# Fitting an antibody to a phage head-tail adaptor

An arginine sits in a loop of the target, a phage head-tail adaptor from Actinomycetes, flanked by a glycine and a tyrosine. More arginines line the neighboring strands, and another loop offers a phenylalanine and a proline. The binder facing this surface is an antibody Fv.

Target: MASLGSMRTTIDLIQPTVVRDKAGFTTTRDEVKATVRAQIEVRHASSAWVNRAAYSKADVLFRIRSFPGLSVTTDMEISGPDGRYVIDAVEVIGRYVEILAHQITPEGR

Starting design: VH: EVQLVESGGGLVQPGGSLRLSCAASGFTFSYNYMHWVRQAPGKGLEWVGWIETYSGLTDYADSVKGRFTISADTSKNTAYLQMNSLRAEDTAVYYCAREESAPYYWGQGTLVTVSS VL: DIQMTQSPSSLSASVGDRVTITCRASQDIRKFLAWYQQKPGKAPKLLIYSAEDLESGVPSRFSGSGSGTDFTLTISSLQPEDFATYYCQQDYSNPLTFGQGTKVEIK

Computed backbone of the complex, before any changes:
């Protein structure tokens, strides 16, 4: 049964960097930019969600406290309790940063 | 388990100074927002200010700005409230609190009385 | 600064009553509102965060609602341990501000 409402957990904000080895193969190196406490909202039919999600693939919203010196960008990814997420949009709201994201399937690429 | 213990309260004369401590355990201090909140006897809650322990940035309520300074020592897992130029209206129980989505883990409070 | 106004300042109620406390913000704070319970001599205890989300370990008779400027805390069936003072608090921007409190007393 899908979860309803928001829940709080710890997430990692990840900066993946594509690097090329001597043989020309590309690999990804993950840098953990921050480990933060987040509220998590799963996609649902609320009017606020419908309006925001109409312009993204997002299925989850992460809400974290704003940290001076930490910029969250769509280049980053999130490692959370249920897996890895690609960031679709970032919005600063009051004291918080709201991050719309969608879950990705682990891949061997 | 998270614990916060305030200390350093007491009786002080108007114009005096006092330093409160908030000793923390059960979490990594360097990734937290620590708040000070006060409550005058028989009155409601008033936010005093906070420190973001990652950056060292602070913010204060207008009623205390310029007189109070919040700091933290991450090596001692302790936040401080330096109170200067104290006034009778600063008489209160002072709580420290660690933020989750709102101040969540609260200490027991320490009483500051400003009186002649 | 965002001012938070609670109503009523106090109320008397009997065990089993439905109790409603309101909180109004001076500007739009979306759902960045918390509710606290405080008993004499104790620190405040978080009940509700994000306007409607129940904190872990808080009885389900407590509920919160609202968005924007108008918010409500409801106790569906008042219990003896619920006699306390309740505060709302906006969590939208600094300075953080509390309502003046609502004292719930036994009739």
């Amino acid at each position: 049964m899908a979860s309803l409402g928001s829940m709080r957990t710890t997430i990692d904000l990840i900066q993946p960097t594509v690097v090329r080895d001597k043989a020309g193969f590309t690999t990804t190196r993950d840098e953990v930019k921050a480990t933060v406490r987040a509220q998590i909202e799963v996609r649902h039919a609320s009017s606020a969600w419908v309006n925001r999600a109409a312009y993204s693939k997002a299925d989850v919203l992460f809400r974290i406290r704003s940290f001076p010196g930490l910029s969250v960008t769509t280049d980053m990814e999130i490692s959370g309790p249920d897996g890895r997420y690609v960031i679709d949009a970032v919005e600063v709201i009051g004291r918080y940063v709201e991050i719309l994201a969608h879950q990705i399937t682990p891949e061997g690429r | 388990e998270v614990q916060l213990v305030e200390s350093g309260g007491g009786l002080v004369q108007p114009g005096g100074s006092l330093r409160l401590s908030c000793a923390a355990s059960g979490f990594t201090f360097s990734y937290n927002y620590m708040h000070w909140v006060r409550q005058a006897p028989g009155k409601g809650l008033e936010w005093v200010g906070w420190i973001e322990t990652y950056s060292g940035l602070t913010d204060y309520a207008d009623s205390v700005k310029g007189r109070f300074t919040i700091s933290a020592d991450t090596s001692k897992n302790t936040a401080y409230l330096q109170m200067n130029s104290l006034r009778a209206e600063d008489t209160a129980v002072y709580y420290c609190a660690r933020e989750e989505s709102a101040p969540y883990y609260w200490g027991q409070g320490t009483l500051v009385t400003v009186s002649s | 600064d965002i001012q938070m106004t609670q109503s009523p300042s106090s109320l008397s109620a009997s065990v089993g009553d439905r109790v409603t406390i309101t909180c109004r913000a001076s500007q739009d704070i979306r759902k960045f509102l918390a509710w606290y319970q405080q008993k004499p001599g104790k620190a405040p205890k978080l009940l509700i965060y994000s306007a409607e989300d129940l904190e872990s370990g808080v009885p389900s008779r407590f509920s919160g609602s609202g968005s924007g400027t108008d918010f409500t805390l409801t106790i569906s069936s008042l219990q003896p341990e619920d006699f306390a003072t309740y505060y709302c608090q906006q969590d939208y921007s600094n300075p953080l501000t509390f309502g003046q409190g609502t004292k719930v007393e036994i009739k």

Every structure and binding outcome here is a computed prediction, not a measurement. Binder residues carry the prefix VH or VL and are numbered sequentially along each chain; residues without a prefix belong to the target. Each variant is made from, and compared with, the best design so far, called the parent.

## Variant 1

Problem. True or false: the VL L96Y variant is predicted to bind less tightly than the parent does.

Solution. True, much less tightly. In the parent, VL L96 of CDR-L3 rests against the target's loop arginine, R95. With tyrosine there, no reliable pose emerges, perhaps because the larger ring does not fit. The parent stays.

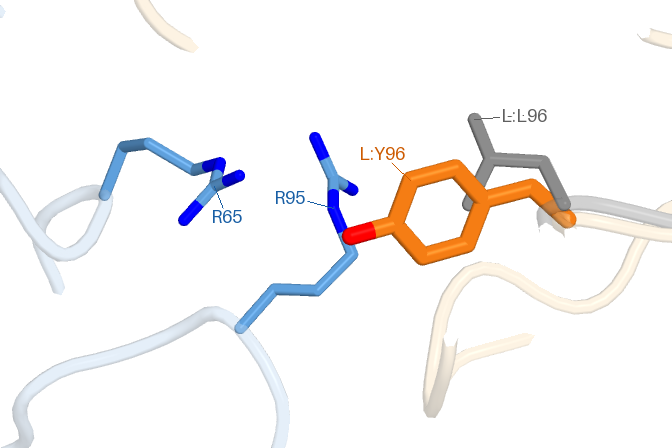
VL L96Y overlaid on the parent's pose near target R65 and R95, with the old side chain gray, the new one orange and target residues blue. In every panel, a dashed line is a polar contact in that particular model; some don't hold up in repeat predictions, and the text doesn't count them.

## Variant 2

Problem. Answer with up, down, or flat: how do VH Y33N, VL S93N and VL L96R together affect predicted binding?

Solution. Down, sharply. The parent's VH Y33 lies against R65 and F67 and hydrogen-bonds to the S66 backbone, while VL S93 grazes R95 and VL L96 presses on it. The variant has no dependable pose. Losing the ring or placing arginine beside arginine could each be responsible. None is kept.

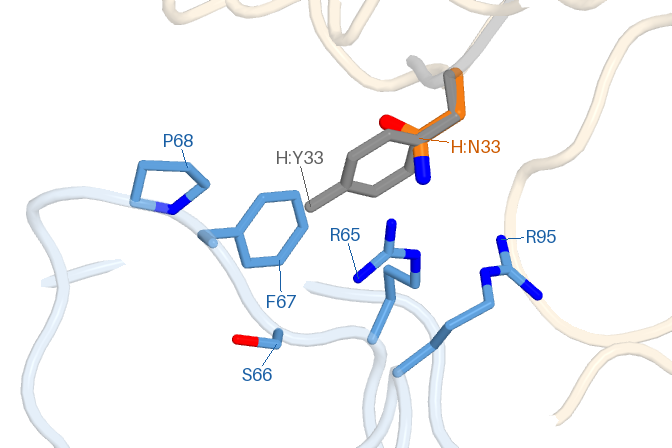
VH Y33N overlaid on the parent's pose, with target R65, S66 and F67.

## Variant 3

Problem. Is the interaction with the target likely to be reinforced by VH E99F?

Solution. No, it is predicted to be undermined. VH E99 in CDR-H3 forms salt bridges with R65 and R95. Phenylalanine cannot balance their charge, which may be why the variant cannot be placed with confidence. The glutamate stays.

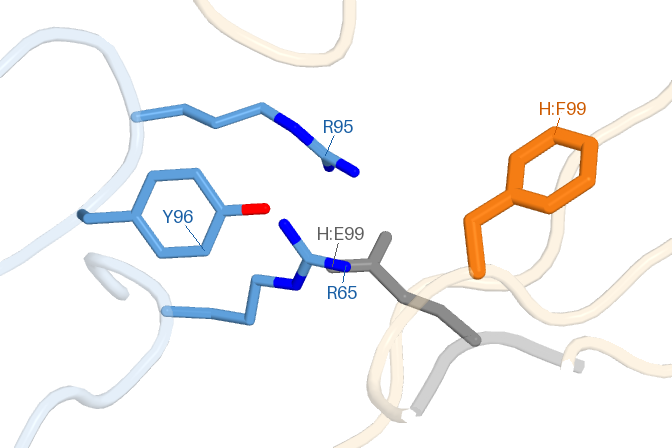
VH E99F with target R65, R95 and Y96.

## Variant 4

Problem. True or false: combining VH E99Y, VL F32Y and VL D91G is predicted to loosen binding.

Solution. True, and by a wide margin. The replacements remove the charge of VH E99, add a hydroxyl where VL F32 meets R63, I93 and Y96, and delete the VL D91 side chain that lies against Y96. The resulting pose is uncertain, and the blame cannot be divided. The parent stays.

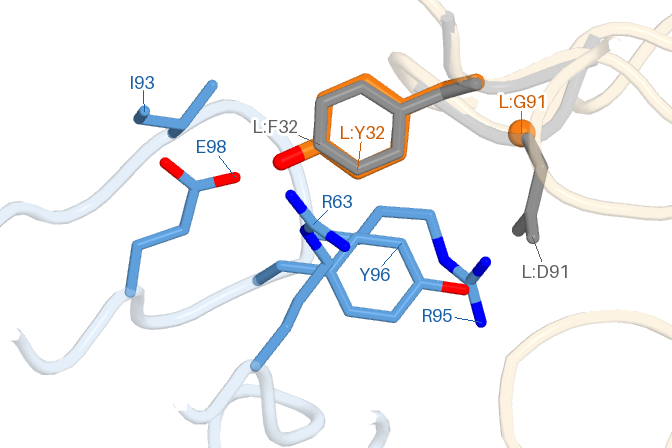
VL F32Y and VL D91G overlaid on the parent's pose, with target R63, I93, R95 and Y96.

## Variant 5

Problem. Up, down, or flat: how does VL F32K affect predicted binding?

Solution. Down. The CDR-L1 phenylalanine covers R63, I93 and Y96, whereas lysine keeps only Y96 and probably suits the positive surroundings poorly. The binder shifts: VH Y31 gains R37 and VH W50 gains R65, but VH Y33 loses its bond to S66, and VH E52 and VH L57 leave P68. The phenylalanine stays.

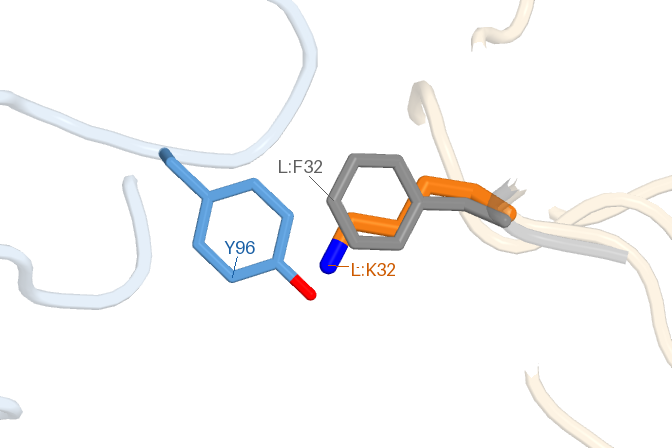
VL F32K beside target Y96, with the parent overlaid on the variant's pose.

## Variant 6

Problem. Is VH Y54N likely to reinforce the interaction?

Solution. Yes, it is predicted to be reinforced. Neither residue at this CDR-H2 position touches the target consistently, so the effect appears indirect. Elsewhere, VH Y31 gains packing against V36, VH S101 gains a backbone hydrogen bond with R65, and VL D91 trades its backbone bond with R95 for a salt bridge to R65. This variant becomes the parent.

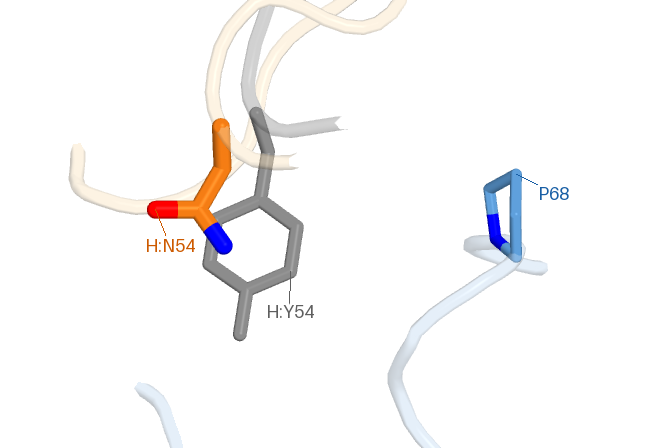
VH Y54N with target P68.

## Variant 7

Problem. True or false: the VH Y31N variant is expected to bind less tightly than the parent does.

Solution. True, far less tightly. VH Y31 in CDR-H1 covers a hydrophobic patch of A34, V36 and F67. Asparagine, presumably too small and polar for that job, only brushes R37. The binder moves, and although VL D91 gains a salt bridge to R95, VH E52 leaves P68 and VL E55 loses its bridge to R8. The tyrosine stays.

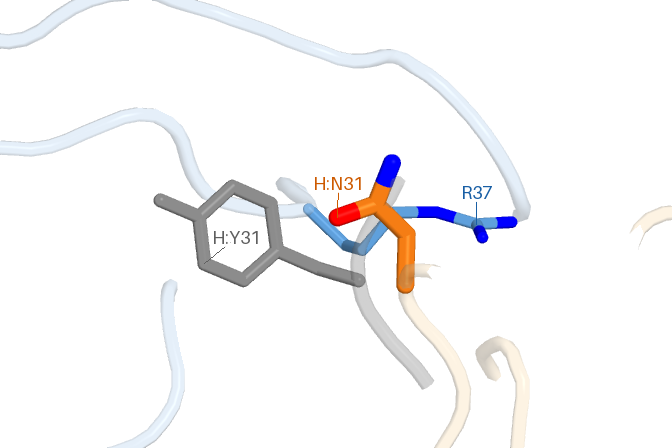
VH Y31N near target R37, with the parent overlaid on the variant's pose.

## Variant 8

Problem. Answer with up, down, or flat: how does VH S30L affect modeled binding?

Solution. Flat. The CDR-H1 serine just reaches T35, and leucine finds no lasting contact. A larger hydrophobic group seems to offer little without a surface to bury it against. The parent stays.

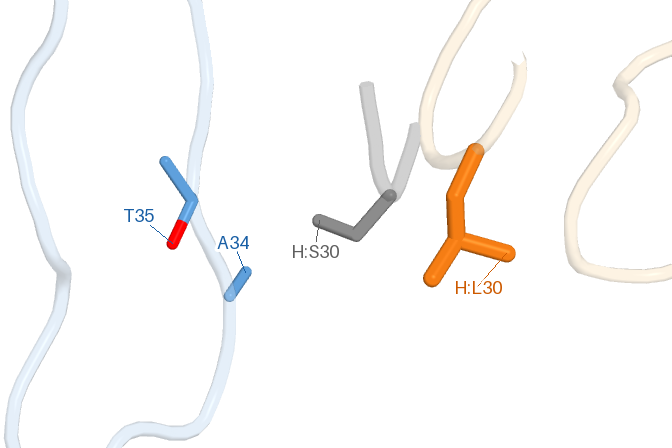
VH S30L with target A34 and T35.

## Variant 9

Problem. Is the interaction likely to be reinforced by VH Y31L, VL R30L and VL S56I together?

Solution. No, it is predicted to be severely undermined. VH L31 keeps F67 but gives up A34 and V36. VL L30 only skims I93, where the arginine packed, and VL position 56 has no regular partner before or after. New packing of VH E100 against R8 does not compensate. Variant 7 makes the lost tyrosine a suspect, though it is not isolated here. None is kept.

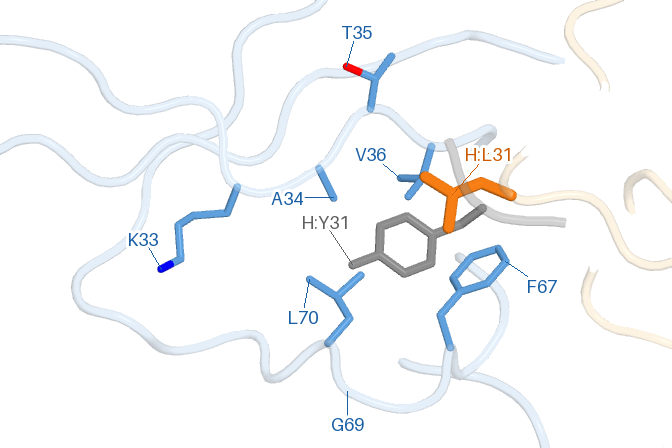
VH Y31L with target A34, V36, F67 and their neighbors.

## Variant 10

Problem. True or false: combining VH L57G, VH E100D and VL N94E is predicted to loosen binding.

Solution. False; predicted binding is roughly equal. VH D100 keeps the salt bridge to R37 and adds R8, while VL E94 replaces a hydrogen bond to R95 with bridges to R65 and R95. However, VH G57 loses the leucine's contact with P68, and VH S101 and VL D91 lose their bonds to R65. Gains and losses may cancel. The parent stays.

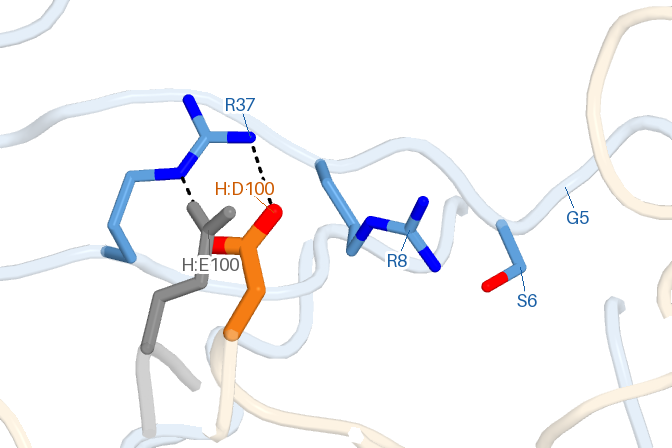
VH E100D with target G5, S6, R8 and R37.

## Variant 11

Problem. Up, down, or flat: how do VH Y31N, VH E99R and VL E55D together affect predicted binding?

Solution. Down, steeply. VH Y31N is already costly alone, VH E99R puts a positive charge where glutamate paired with R65 and R95, and VL E55D shortens the acid that reaches R8. No trustworthy pose results, and any of these could contribute. The parent stays.

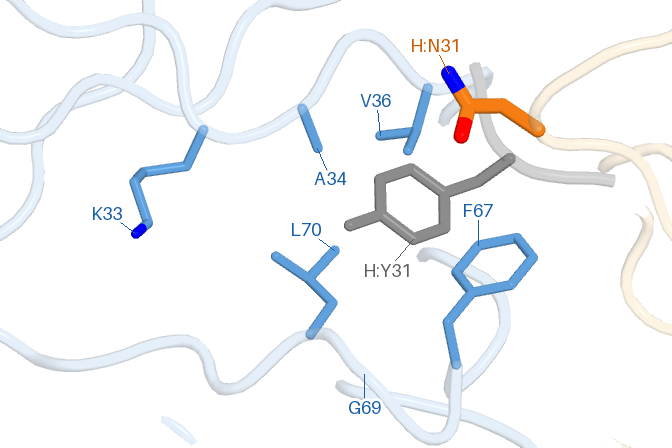
VH Y31N overlaid on the parent's pose, with target A34, V36 and F67.

## Variant 12

Problem. Is VL Y92L likely to reinforce the interaction?

Solution. No, the prediction leaves it about as is. Like tyrosine, leucine at this CDR-L3 position lies against I93 and G94 and keeps the backbone-to-backbone hydrogen bond with R95, so the ring seems dispensable. Next door, VL D91 swaps its R65 salt bridge for a backbone bond with R95. The parent stays.

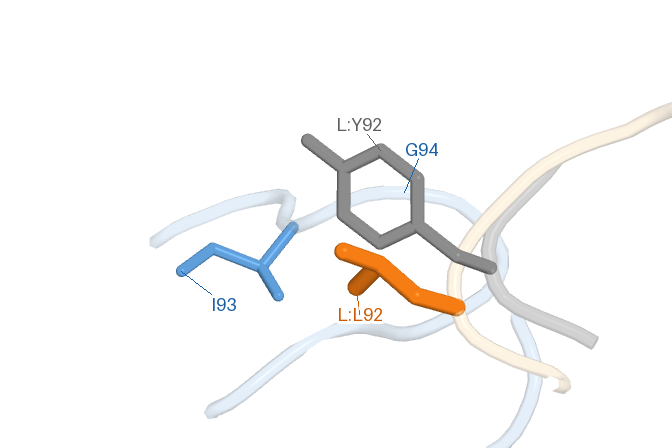
VL Y92L with target I93 and G94.

## Variant 13

Problem. True or false: the variant with VH H35D, VL Y49S and VL Y92T is predicted to bind less tightly than the parent does.

Solution. True, predicted binding is weaker. VH D35 loses the histidine's faint contact with R95. In the framework, VL S49 gives up the tyrosine's packing against R8 and Q39 and merely grazes G5 and S6. VL T92 keeps the backbone bond to R95 but no longer covers I93 and G94. Lost packing is a plausible cause, though no replacement is isolated. None is kept.

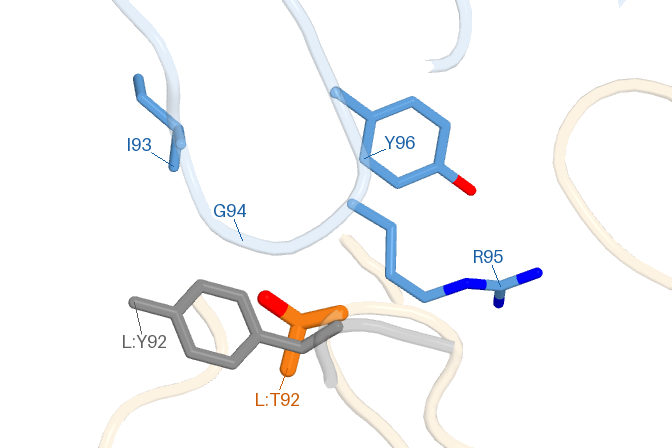
VL Y92T with target I93, G94, R95 and Y96.

## Variant 14

Problem. Answer with up, down, or flat: how does VL L96F affect predicted binding?

Solution. Down. Phenylalanine still meets R95, but its surroundings rearrange. Despite some new contacts, VH S101 and VL D91 lose their bonds to R65, and VH Y31 leaves V36. Together with variant 1, this suggests that an aromatic ring is too bulky here. The leucine stays.

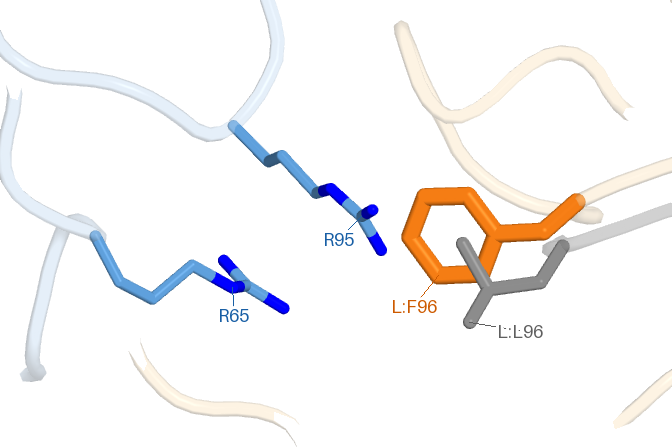
VL L96F with target R65 and R95.

## Variant 15

Problem. Is the interaction likely to be reinforced by VH P103Q?

Solution. No, it is expected to weaken. Proline sits against R8, which glutamine hardly reaches. VH S101 also loses its backbone bond with R65, although VL D91 gains a bridge to R95. The rigid proline may both supply packing and shape CDR-H3. The parent stays.

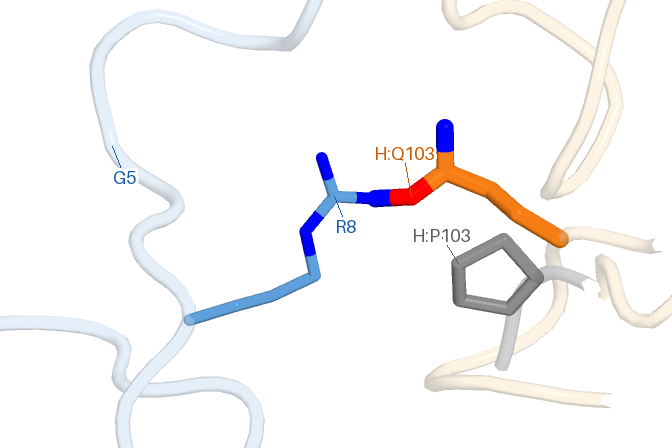
VH P103Q with target G5 and R8.

## Variant 16

Problem. True or false: the VL S56V variant is predicted to bind less tightly than the parent does.

Solution. False; modeled binding is about equal. Neither serine nor valine at this CDR-L2 position makes a persistent contact, so there is apparently little to gain or lose. The serine stays.

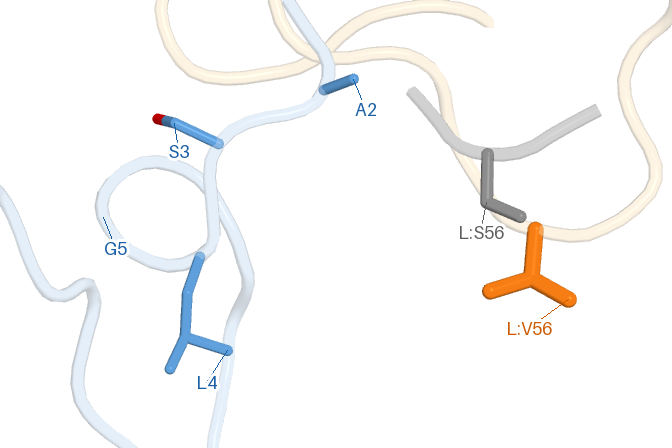
VL S56V with target A2, S3, L4 and G5.

## Variant 17

Problem. Up, down, or flat: how do VH E100D, VH S101F and VL D91I together affect predicted binding?

Solution. Up. VH S101 touched R37 and made a backbone bond with R65, whereas VH F101 spreads across R8, R37, A38, Q39, R63, I64, R65 and Y96. Such a ring can lie against the flat ends and aliphatic stems of arginines. VH D100 keeps the R37 salt bridge and adds a bridge and a backbone bond with R8.

VL I91 gives up the aspartate's bridge to R65 and its packing against Y96, but makes a backbone bond with Y96. The new ring is a tempting explanation, since the combination containing VH E100D in variant 10 is flat, but no variant tests it alone. All three replacements pass into the new parent.

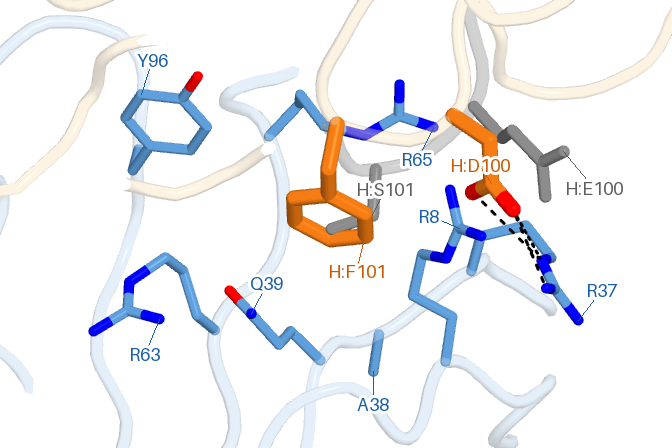
VH S101F and VH E100D with target R8, R37, Q39, R63, R65 and Y96.

## Variant 18

Problem. Is VH E99W likely to reinforce the interaction?

Solution. No, it is predicted to be greatly undermined. Tryptophan cannot form the glutamate's salt bridges to R65 and R95, and no convincing pose is found. Every variant that replaces this glutamate fares worse, suggesting a need for its charge, its smaller size, or both. The parent stays.

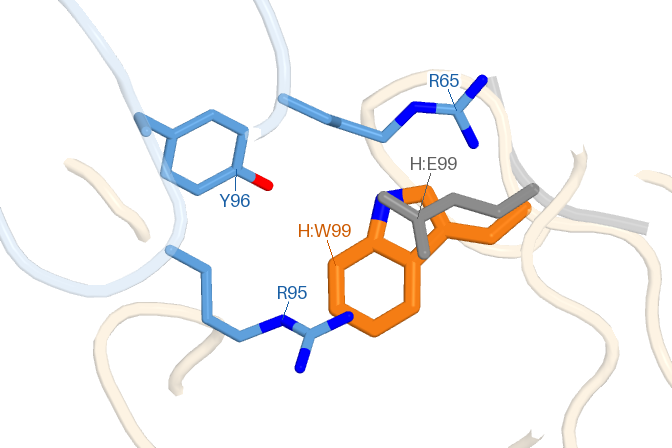
VH E99W with target R65, R95 and Y96.

## What this target wants

The best design is variant 17, which carries VH Y54N, VH E100D, VH S101F and VL D91I. It is predicted to bind far better than the start, with moderate confidence in its modeled interface.

Final design: VH: EVQLVESGGGLVQPGGSLRLSCAASGFTFSYNYMHWVRQAPGKGLEWVGWIETNSGLTDYADSVKGRFTISADTSKNTAYLQMNSLRAEDTAVYYCAREDFAPYYWGQGTLVTVSS VL: DIQMTQSPSSLSASVGDRVTITCRASQDIRKFLAWYQQKPGKAPKLLIYSAEDLESGVPSRFSGSGSGTDFTLTISSLQPEDFATYYCQQIYSNPLTFGQGTKVEIK

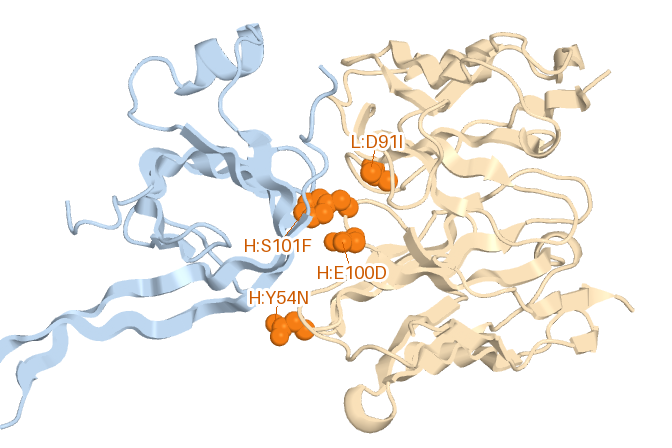
The final complex, with the target pale blue, the binder pale orange and side chains that differ from the start as orange spheres.

The predictions favor acids facing the target's arginines: VH E99 toward R65 and R95, VH D100 toward R8 and R37, and VL E55 toward R8. They also favor aromatic packing, with VH Y31 over A34, V36 and F67, and VL F32 against R63 and Y96. VH F101 among the strand arginines, VH Y33 and VL Y49 fit the same pattern, though they are tested only in combinations.

Elsewhere, the predictions prefer leucine at VL 96, proline at VH 103 and, without a direct contact to explain it, asparagine over tyrosine at VH 54. VL 92 accepts tyrosine or leucine, and added hydrophobicity at VH 30 or VL 56 brings no clear predicted gain. The changes they advise against are bulky or positive residues at VH 99, rings at VL 96, lysine at VL 32 and smaller side chains in place of VH Y31.